The target was a bacterial beta-lactamase domain protein.

Target sequence: MIKILRLLLASALLQSGLAASGRDFEHVEVVQIPLSVSNVHLVKSGTRCFLVDAGSPDDLPKLAAALAREGLRFPDLSAVILTHGHADHAALAAEIRRRSGAVVIAGRGDRSMLESGVNEPVTPTSFTARLILMLPLDARYEPLRADVEVDGELDLAPYGLAGRVLPVPGHTPGSLAVVLDDGRAFVGDMMLGGWLGGALFAQRPGEHYFHMDVAGNGHSLAALAKLPIRQYFLGHGGPLSQEAVREYLGREGAAR

Starting minibinder sequence: MKLTKKKLKKAFKFSEKLYKAAKKFLKENKGKFKSKKDKNESLSEFILDFADENGIDLEEVPPYFYIMLLQGRYDFLKEIF

The predicted pose of the binder on its target:
Amino acid sequence: MIKILRLLLASALLQSGLAASGRDFEHVEVVQIPLSVSNVHLVKSGTRCFLVDAGSPDDLPKLAAALAREGLRFPDLSAVILTHGHADHAALAAEIRRRSGAVVIAGRGDRSMLESGVNEPVTPTSFTARLILMLPLDARYEPLRADVEVDGELDLAPYGLAGRVLPVPGHTPGSLAVVLDDGRAFVGDMMLGGWLGGALFAQRPGEHYFHMDVAGNGHSLAALAKLPIRQYFLGHGGPLSQEAVREYLGREGAAR
Amino acid sequence: MKLTKKKLKKAFKFSEKLYKAAKKFLKENKGKFKSKKDKNESLSEFILDFADENGIDLEEVPPYFYIMLLQGRYDFLKEIF
């Protein structure tokens, strides 16, 4: 019953988008919301509001306060788009859906992790990553099944947002990038921005500490970077300029 | 990823050196920062100088902070986070 209601809601949003053909182009506003470990991004398009990612298990008060600073409450959210199913990005998705009625969008490849609410094993990429994995990191969260499972490209225009969702498997099997028509992209953990969650050197690209498939992340990032993306928003730190990302990928290509 | 005894010993040595130097830097500049952003930018410049003065590649520095965390040195790290 709840799935049918959410499918009907998604269908109504799609028909509303089609019925609104011919309206003027809407300015899209992005607000970066740093939470305890990761960033969440608030995306405003006309009267519609979207959230990219959902933070860590204990982030609800910080997220509520950040929305309030923007004059918003959870019922104002139309959709939540999860870049991937790790506990520091997906943890509040079920709670946000309960408070907002928002449609939860996630990659099909992360279905098992989301439904278990337990992080799956990763490969560390560095000495730093091995140290980080010794810390008591959140690895569990309230399980959920996404209302929309992305398996290929998803057009966001029917949801009222000029952009698309692209599968970028590697960091997780179901990793997603959100690419706005204006060249801003949300790429989750395909890269890091700086150190210590972006507290230092936030605009310096770096390799994320771990991936479920290191080579796959590299291939997905290389493919994504061929698109006309002018700015990359990250799960940690950032945003990164196009030039910084191109320079970073050039160094990685030469090293490989 | 290889962890050698030599690399680990170097990391602990420079983590200790950085901890002491960064605490001194923050103490000497207490009250001079206009914001948390300004403090973090100033600390970033200090870290660039620290790495250069010690002949360390900048990318070797991040583990030093995580060694501090594992050692329970929260007094300094709370000023960054």
């Amino acid at each position: 019953m709840i799935k049918i209601l959410r499918l009907l809601l998604a269908s109504a949003l799609l028909q509303s988008g089609l019925a609104a053909s011919g309206r003027d182009f809407e300015h899209v506003e992005v607000v970066q919301i740093p939470l305890s470990v990761s960033n969440v991004h608030l995306v405003k398009s006309g009267t519609r509001c979207f959230l990219v990612d959902a933070g860590s298990p204990d982030d609800l008060p910080k997220l509520a306060a950040a929305l309030a600073r923007e004059g918003l409450r959870f019922p104002d959210l139309s959709a939540v788009i999860l870049t991937h199913g790790h506990a520091d990005h997906a943890a509040l998705a079920a709670e946000i859906r309960r408070r907002s009625g928002a449609v939860v969008i996630a990659g099909r490849g992360d279905r098992s992790m989301l439904e278990s609410g337990v992080n799956e094993p990763v490969t560390p990429t560095s000495f730093t990553a091995r140290l980080i994995l010794m810390l008591p990191l959140d690895a569990r969260y309230e399980p959920l099944r996404a209302d929309v499972e992305v398996d290929g490209e998803l057009d966001l225009a029917p949801y009222g947002l000029a952009g698309r969702v692209l599968p970028v498997p590697g960091h997780t099997p179901g990793s997603l990038a959100v690419v706005l028509d204006d060249g801003r992209a949300f790429v989750g953990d395909m890269m890091l921005g700086g150190w210590l969650g972006g507290a230092l050197f936030a605009q310096r690209p770096g390799e994320h500490y771990f991936h479920m498939d290191v080579a796959g992340n590299g291939h997905s990032l290389a493919a994504l970077a061929k698109l006309p993306i002018r700015q990359y928003f990250l799960g940690h730190g950032g945003p990164l300029s196009q030039e910084a990302v191109r320079e970073y990928l050039g160094r990685e290509g030469a090293a490989r | 990823m290889k962890l050698t005894k030599k690399k680990l010993k170097k990391a602990f040595k420079f983590s200790e050196k950085l901890y002491k130097a960064a605490k001194k830097f923050l103490k000497e500049n207490k009250g001079k920062f206009k914001s948390k952003k300004d403090k973090n930018e100033s600390l970033s410049e200090f870290i660039l100088d620290f790495a250069d003065e010690n002949g360390i590649d900048l990318e070797e520095v991040p583990p030093y902070f995580y060694i501090m965390l594992l050692q329970g040195r929260y007094d300094f790290l709370k000023e960054i986070f």

Every structure here, and every gain, loss or tie in binding, was computed rather than measured.

## Candidate 1: positions 3 and 40

Changing the binder's L to D at position 3 and N to S at position 40 sharply reduced predicted affinity. L3, in a loop, had rested on target F127, while N40, in helix 2, had hydrogen-bonded to the backbone of target A199 and touched L200. The candidate gave no reliable bound structure, and neither change could be blamed alone. The starting design remained the current lead.

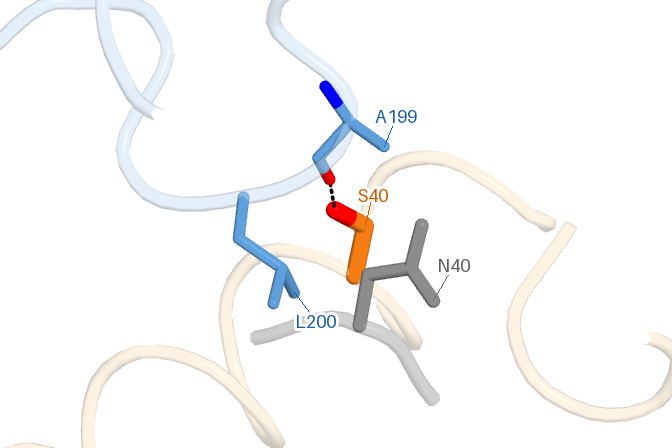
N to S at position 40, with the old side chain in gray, the new one in orange and target A199 and L200 in blue. The close-ups each come from a single predicted structure, whose polar contacts are dashed; a bond that most other predictions lack is treated as absent in the text.

## Candidate 2: positions 40 and 80

N to D at position 40 with I to P at position 80 was predicted to be highly detrimental. Again, the binder could not be placed with confidence. Aspartate added a charge where N40 had met the target backbone, and proline may have disrupted helix 4, where I80 had grazed target L196, A199 and L200.

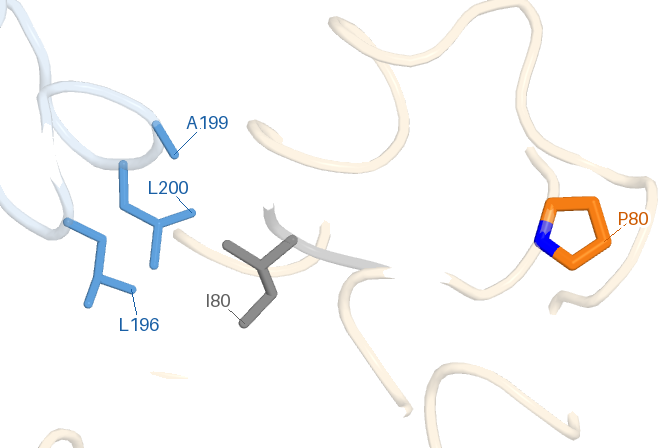
I to P at position 80, laid onto the earlier pose beside target L196, A199 and L200.

## Candidate 3: position 62

Following P to E at position 62, the binder was predicted to bind more strongly. The proline, in helix 3, had touched only target W195. Glutamate kept that contact, reached target T128 and Y209, and hydrogen-bonded to Y209. Its length and polar tip probably suited a site offering both aromatic surface and a hydroxyl group. Binder L58 also gained contact with target F201. This became the current lead.

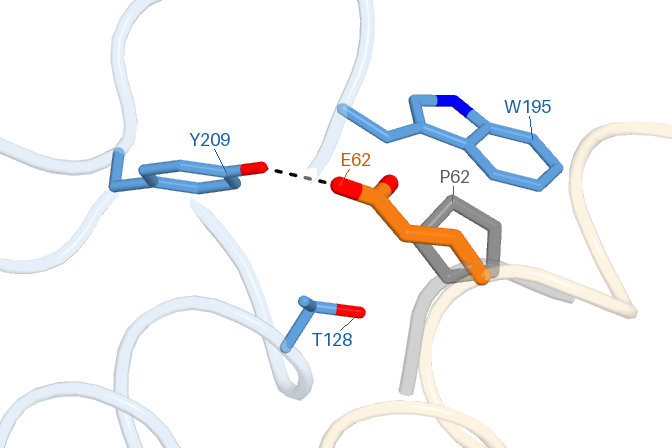
P to E at position 62, with target T128, W195 and Y209.

## Candidate 4: position 70

Predicted binding after L to F at position 70 appeared unchanged. In helix 3, leucine had only brushed target L131 and L135, whereas phenylalanine settled against M134. That hydrophobic contact apparently added little, and the change was not kept.

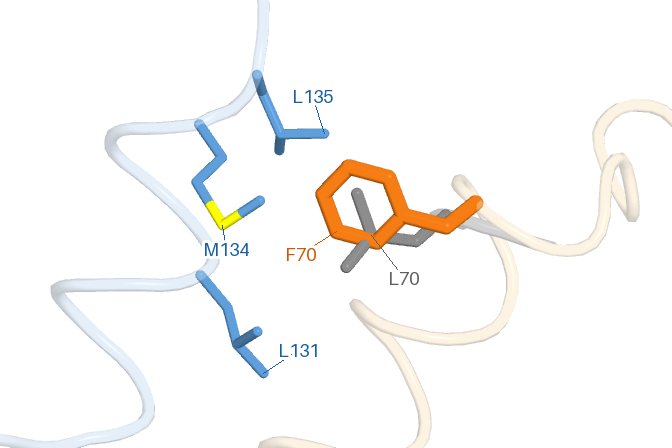
L to F at position 70, with target L131, M134 and L135.

## Candidate 5: positions 66 and 70

The computed effect of Y to F at position 66 with L to F at position 70 was strongly negative. Without its hydroxyl, residue 66 in helix 3 lost hydrogen bonds to target Y209 and the L196 backbone. It also left target L131, although binder F70 lay against L131 and L135. Binder I47, L58 and E59 lost contacts too. Since F70 alone had been neutral, the missing hydroxyl was the likelier cause.

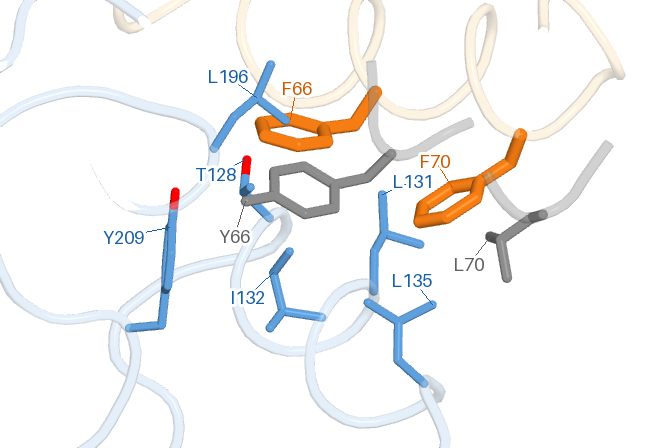
Y to F at position 66 and L to F at position 70, with target T128, L131, I132, L135, L196 and Y209.

## Candidate 6: position 71

Q to F at position 71 greatly reduced modelled affinity. Neither side chain at this helix 3 position made lasting contact with the target, so direct contacts did not explain the drop. The effect may have been indirect: binder I47 and V61 came off target W195, and binder L58 off target F201.

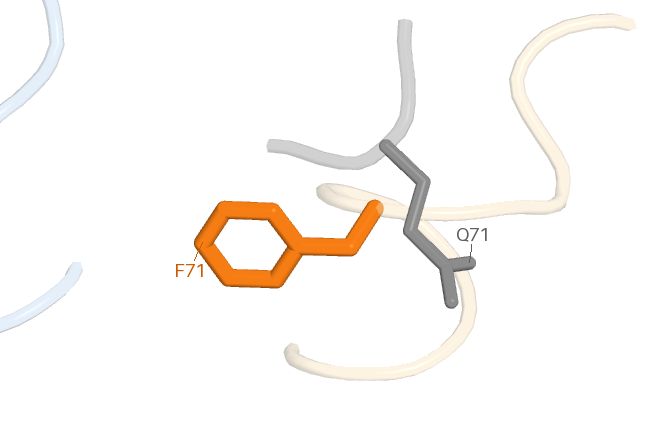
Q to F at position 71, with no target residue close enough to draw.

## Candidate 7: position 66

Y to Q at position 66 was very detrimental to predicted binding. Glutamine still touched target L196 and hydrogen-bonded to Y209, but gave up T128, L131, I132 and the bond to the L196 backbone. The binder shifted, and its I47, L58 and E59 again lost contacts. A polar group without the ring seemed no more sufficient than the ring without its hydroxyl.

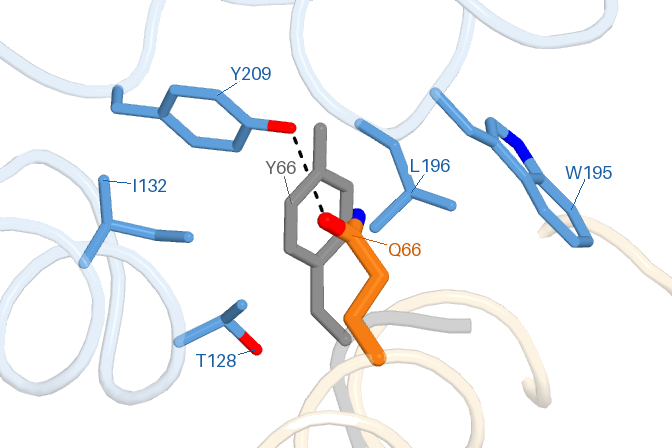
Y to Q at position 66, with the old binder laid onto the new pose beside target T128, I132, W195, L196 and Y209.

## Candidate 8: positions 40 and 66

With N to R at position 40 and Y to F at position 66, the binder was expected to bind far more weakly. Arginine leaned on target A199 without asparagine's backbone hydrogen bond. Binder F66 once more lacked the bonds to target L196 and Y209, and I47, L58 and E59 lost the same contacts as in candidate 5. Either change could have contributed.

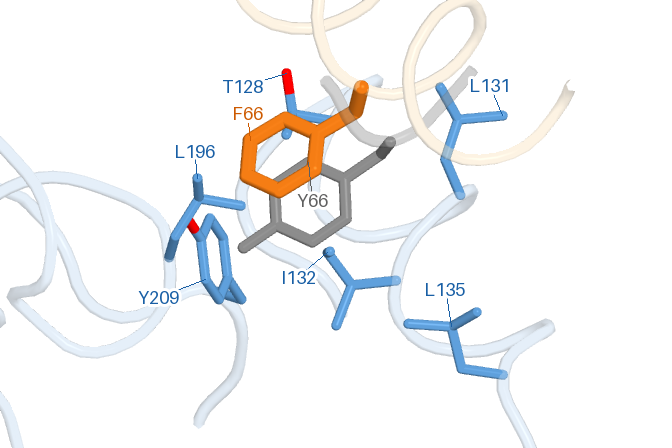
Y to F at position 66, with target T128, L131, I132, L135, L196 and Y209.

## Candidate 9: positions 70 and 81

Predicted binding improved after L to F at position 70 and F to L at position 81. Binder F70 now covered target L131, M134 and L135, a hydrophobic patch suited to a broad ring. At the binder's tail, L81 only skimmed target L196, where F81 had sat firmly. F70 alone had been neutral, so the gain presumably came from L81 or from the pairing. Both changes joined E62 in the current lead.

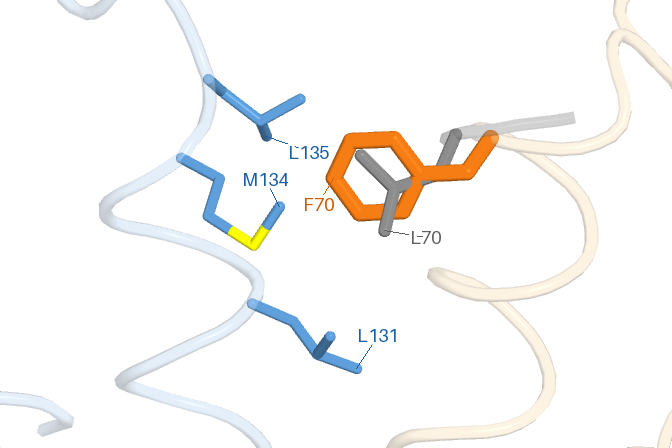
L to F at position 70, with target L131, M134 and L135.

## Candidate 10: positions 44 and 59

S to D at position 44 with E to Q at position 59 had a large negative effect on computed binding. In helix 2, D44 preserved serine's packing and backbone hydrogen bond with target F201. In helix 3, uncharged Q59 lost the salt bridge to target R204. Binder P63 and I67 gained contacts, while I47, L58 and L69 shed some. The broken bridge was a plausible cause, as was the new charge beside target F201.

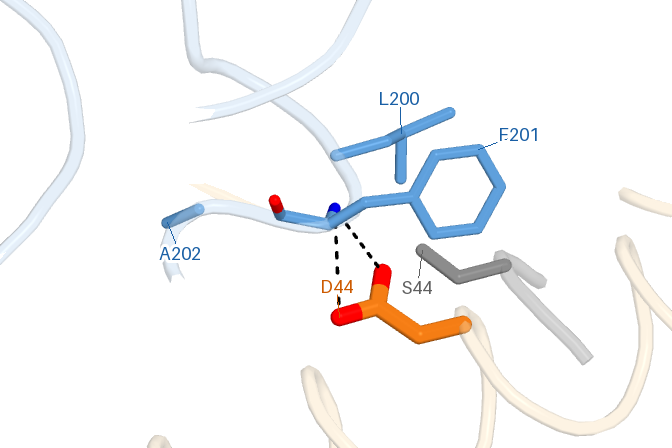
S to D at position 44, with target L200, F201 and A202.

## Candidate 11: position 63

P to L at position 63 lowered predicted affinity. Both residues lay against target F127 from helix 3, but binder L58, Y66 and F70 lost touch with target F201, L131 and M134, respectively. Proline's rigid backbone may have helped hold these neighbours in place.

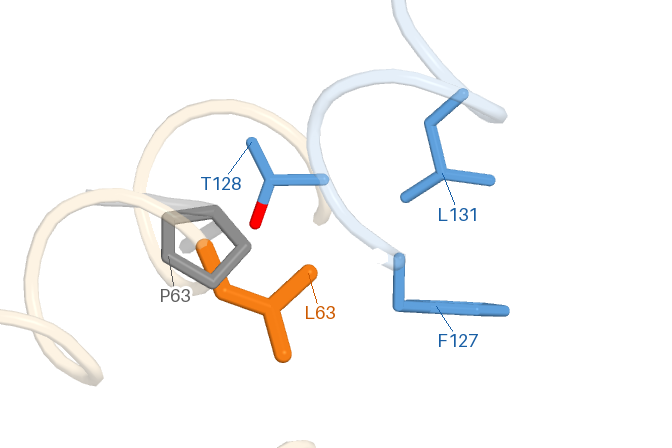
P to L at position 63, with target F127, T128 and L131.

## Candidate 12: positions 1 and 43

M to Y at position 1 with L to K at position 43 was detrimental to modelled binding. At the binder's tip, M1 had hardly reached the target, whereas Y1 met T125 and S126 and made a backbone hydrogen bond to R130. Binder L3, L8 and A11 gained contacts too. In helix 2, K43 still touched target L200, but binder N40 and S44 lost their hydrogen bonds. A charge against that hydrophobic surface may have outweighed the gains.

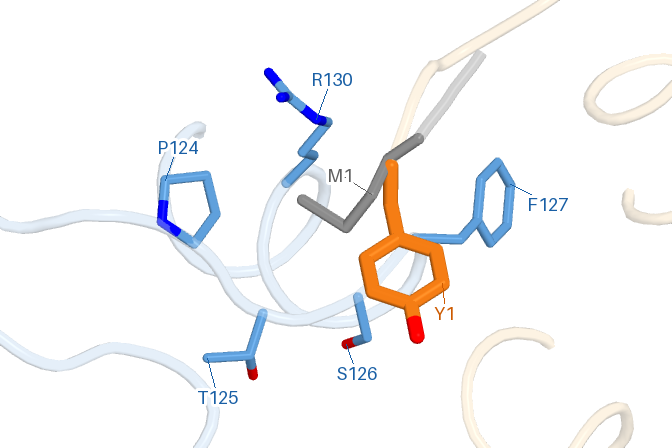
M to Y at position 1, with target P124, T125, S126, F127 and R130.

## Candidate 13: positions 3 and 58

Following L to M at position 3 and L to F at position 58, the binder was predicted to bind much more weakly. Its M3 still met target F127, and its F58, in helix 3, still met target W195, F201 and R204. The unchanged contacts left the loss unexplained.

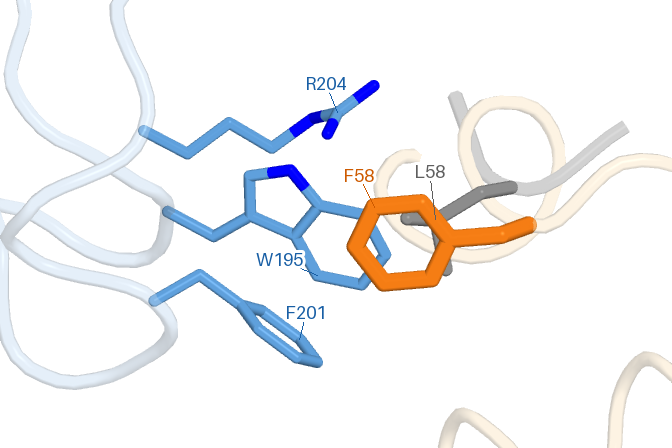
L to F at position 58, with target W195, F201 and R204.

## Candidate 14: positions 40 and 59

Computed binding after N to V at position 40 and E to Y at position 59 was greatly reduced, and no dependable bound structure emerged. Valine's side chain could not hydrogen-bond to target A199, and tyrosine lacked the charge to form a salt bridge with target R204. Either loss might have mattered.

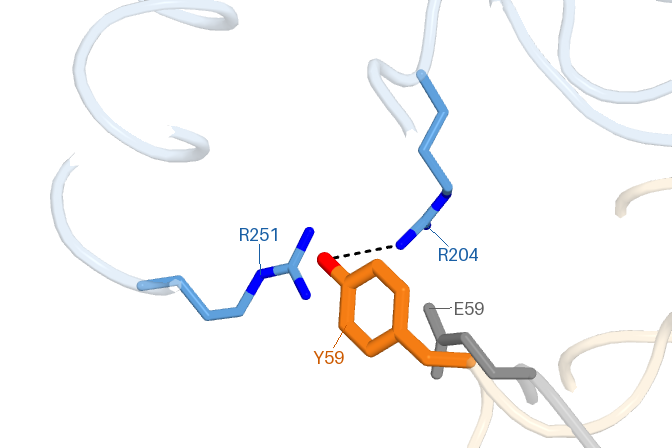
E to Y at position 59, with target R204 and R251.

## Candidate 15: positions 59 and 65

The predicted effect of E to K at position 59 with F to L at position 65 was negative. Lysine carried the same charge as target R204, and the salt bridge disappeared. The smaller L65, in helix 3, held on to target W195 and L196 but no longer reached L200. The two effects could not be separated.

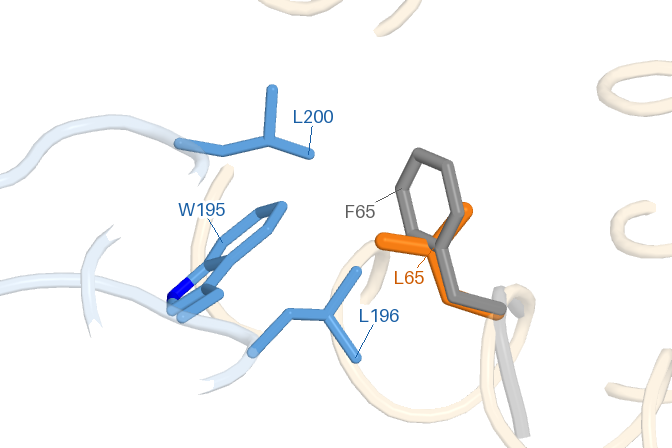
F to L at position 65, with target W195, L196 and L200.

## Candidate 16: position 62

E to A at position 62 steeply reduced predicted affinity. Like the original proline, alanine touched only target W195, missing T128 and Y209. Binder I47 and V61 also slipped off W195, and binder L58 off target R204. This supported the idea that glutamate's reach and hydrogen bond, more than the removal of proline, had driven the earlier gain.

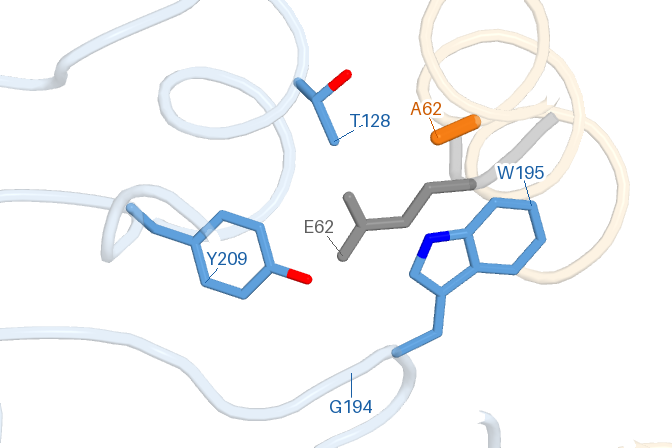
E to A at position 62, with target T128, G194, W195 and Y209.

## What the predictions favored

The best design was candidate 9, predicted to bind far better than the start. It carried P to E at position 62, L to F at position 70 and F to L at position 81.

Final sequence: MKLTKKKLKKAFKFSEKLYKAAKKFLKENKGKFKSKKDKNESLSEFILDFADENGIDLEEVEPYFYIMLFQGRYDFLKEIL

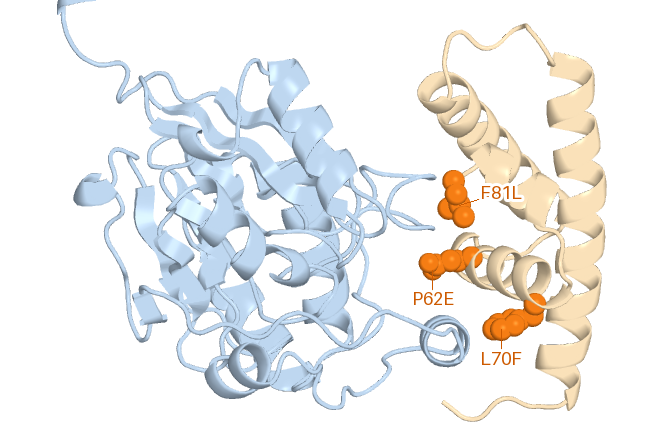
The final complex, with the target in pale blue, the binder in pale orange and side chains that differ from the start as orange spheres.

The predictions favored a largely hydrophobic face built on helices 2 and 3. Binder L43, I47, L48, L58, V61 and F65 covered the target loop bearing W195, L196, L200 and F201. Binder Y66, L69 and F70 met the target's L131 to L135 stretch, with F70 helping only alongside L81, while binder L3 and P63 rested on target F127.

The clearest preferences were for glutamate at 62, reaching target Y209, and tyrosine at 66, although the tyrosine's hydrogen bonds were absent from the final model. Proline at 63 and glutamine at 71 also beat their replacements. Asparagine at 40, bonded to the target backbone, and glutamate at 59, paired with target R204, looked worth keeping, though neither was changed alone.

The predictions argued against trimming side chains at 62 or 66 and against phenylalanine at 71. Less certainly, because these changes came in pairs, they disfavored new charges at 3, 40, 43 or 44, extra bulk at 58, a smaller residue at 65 and proline in helix 4.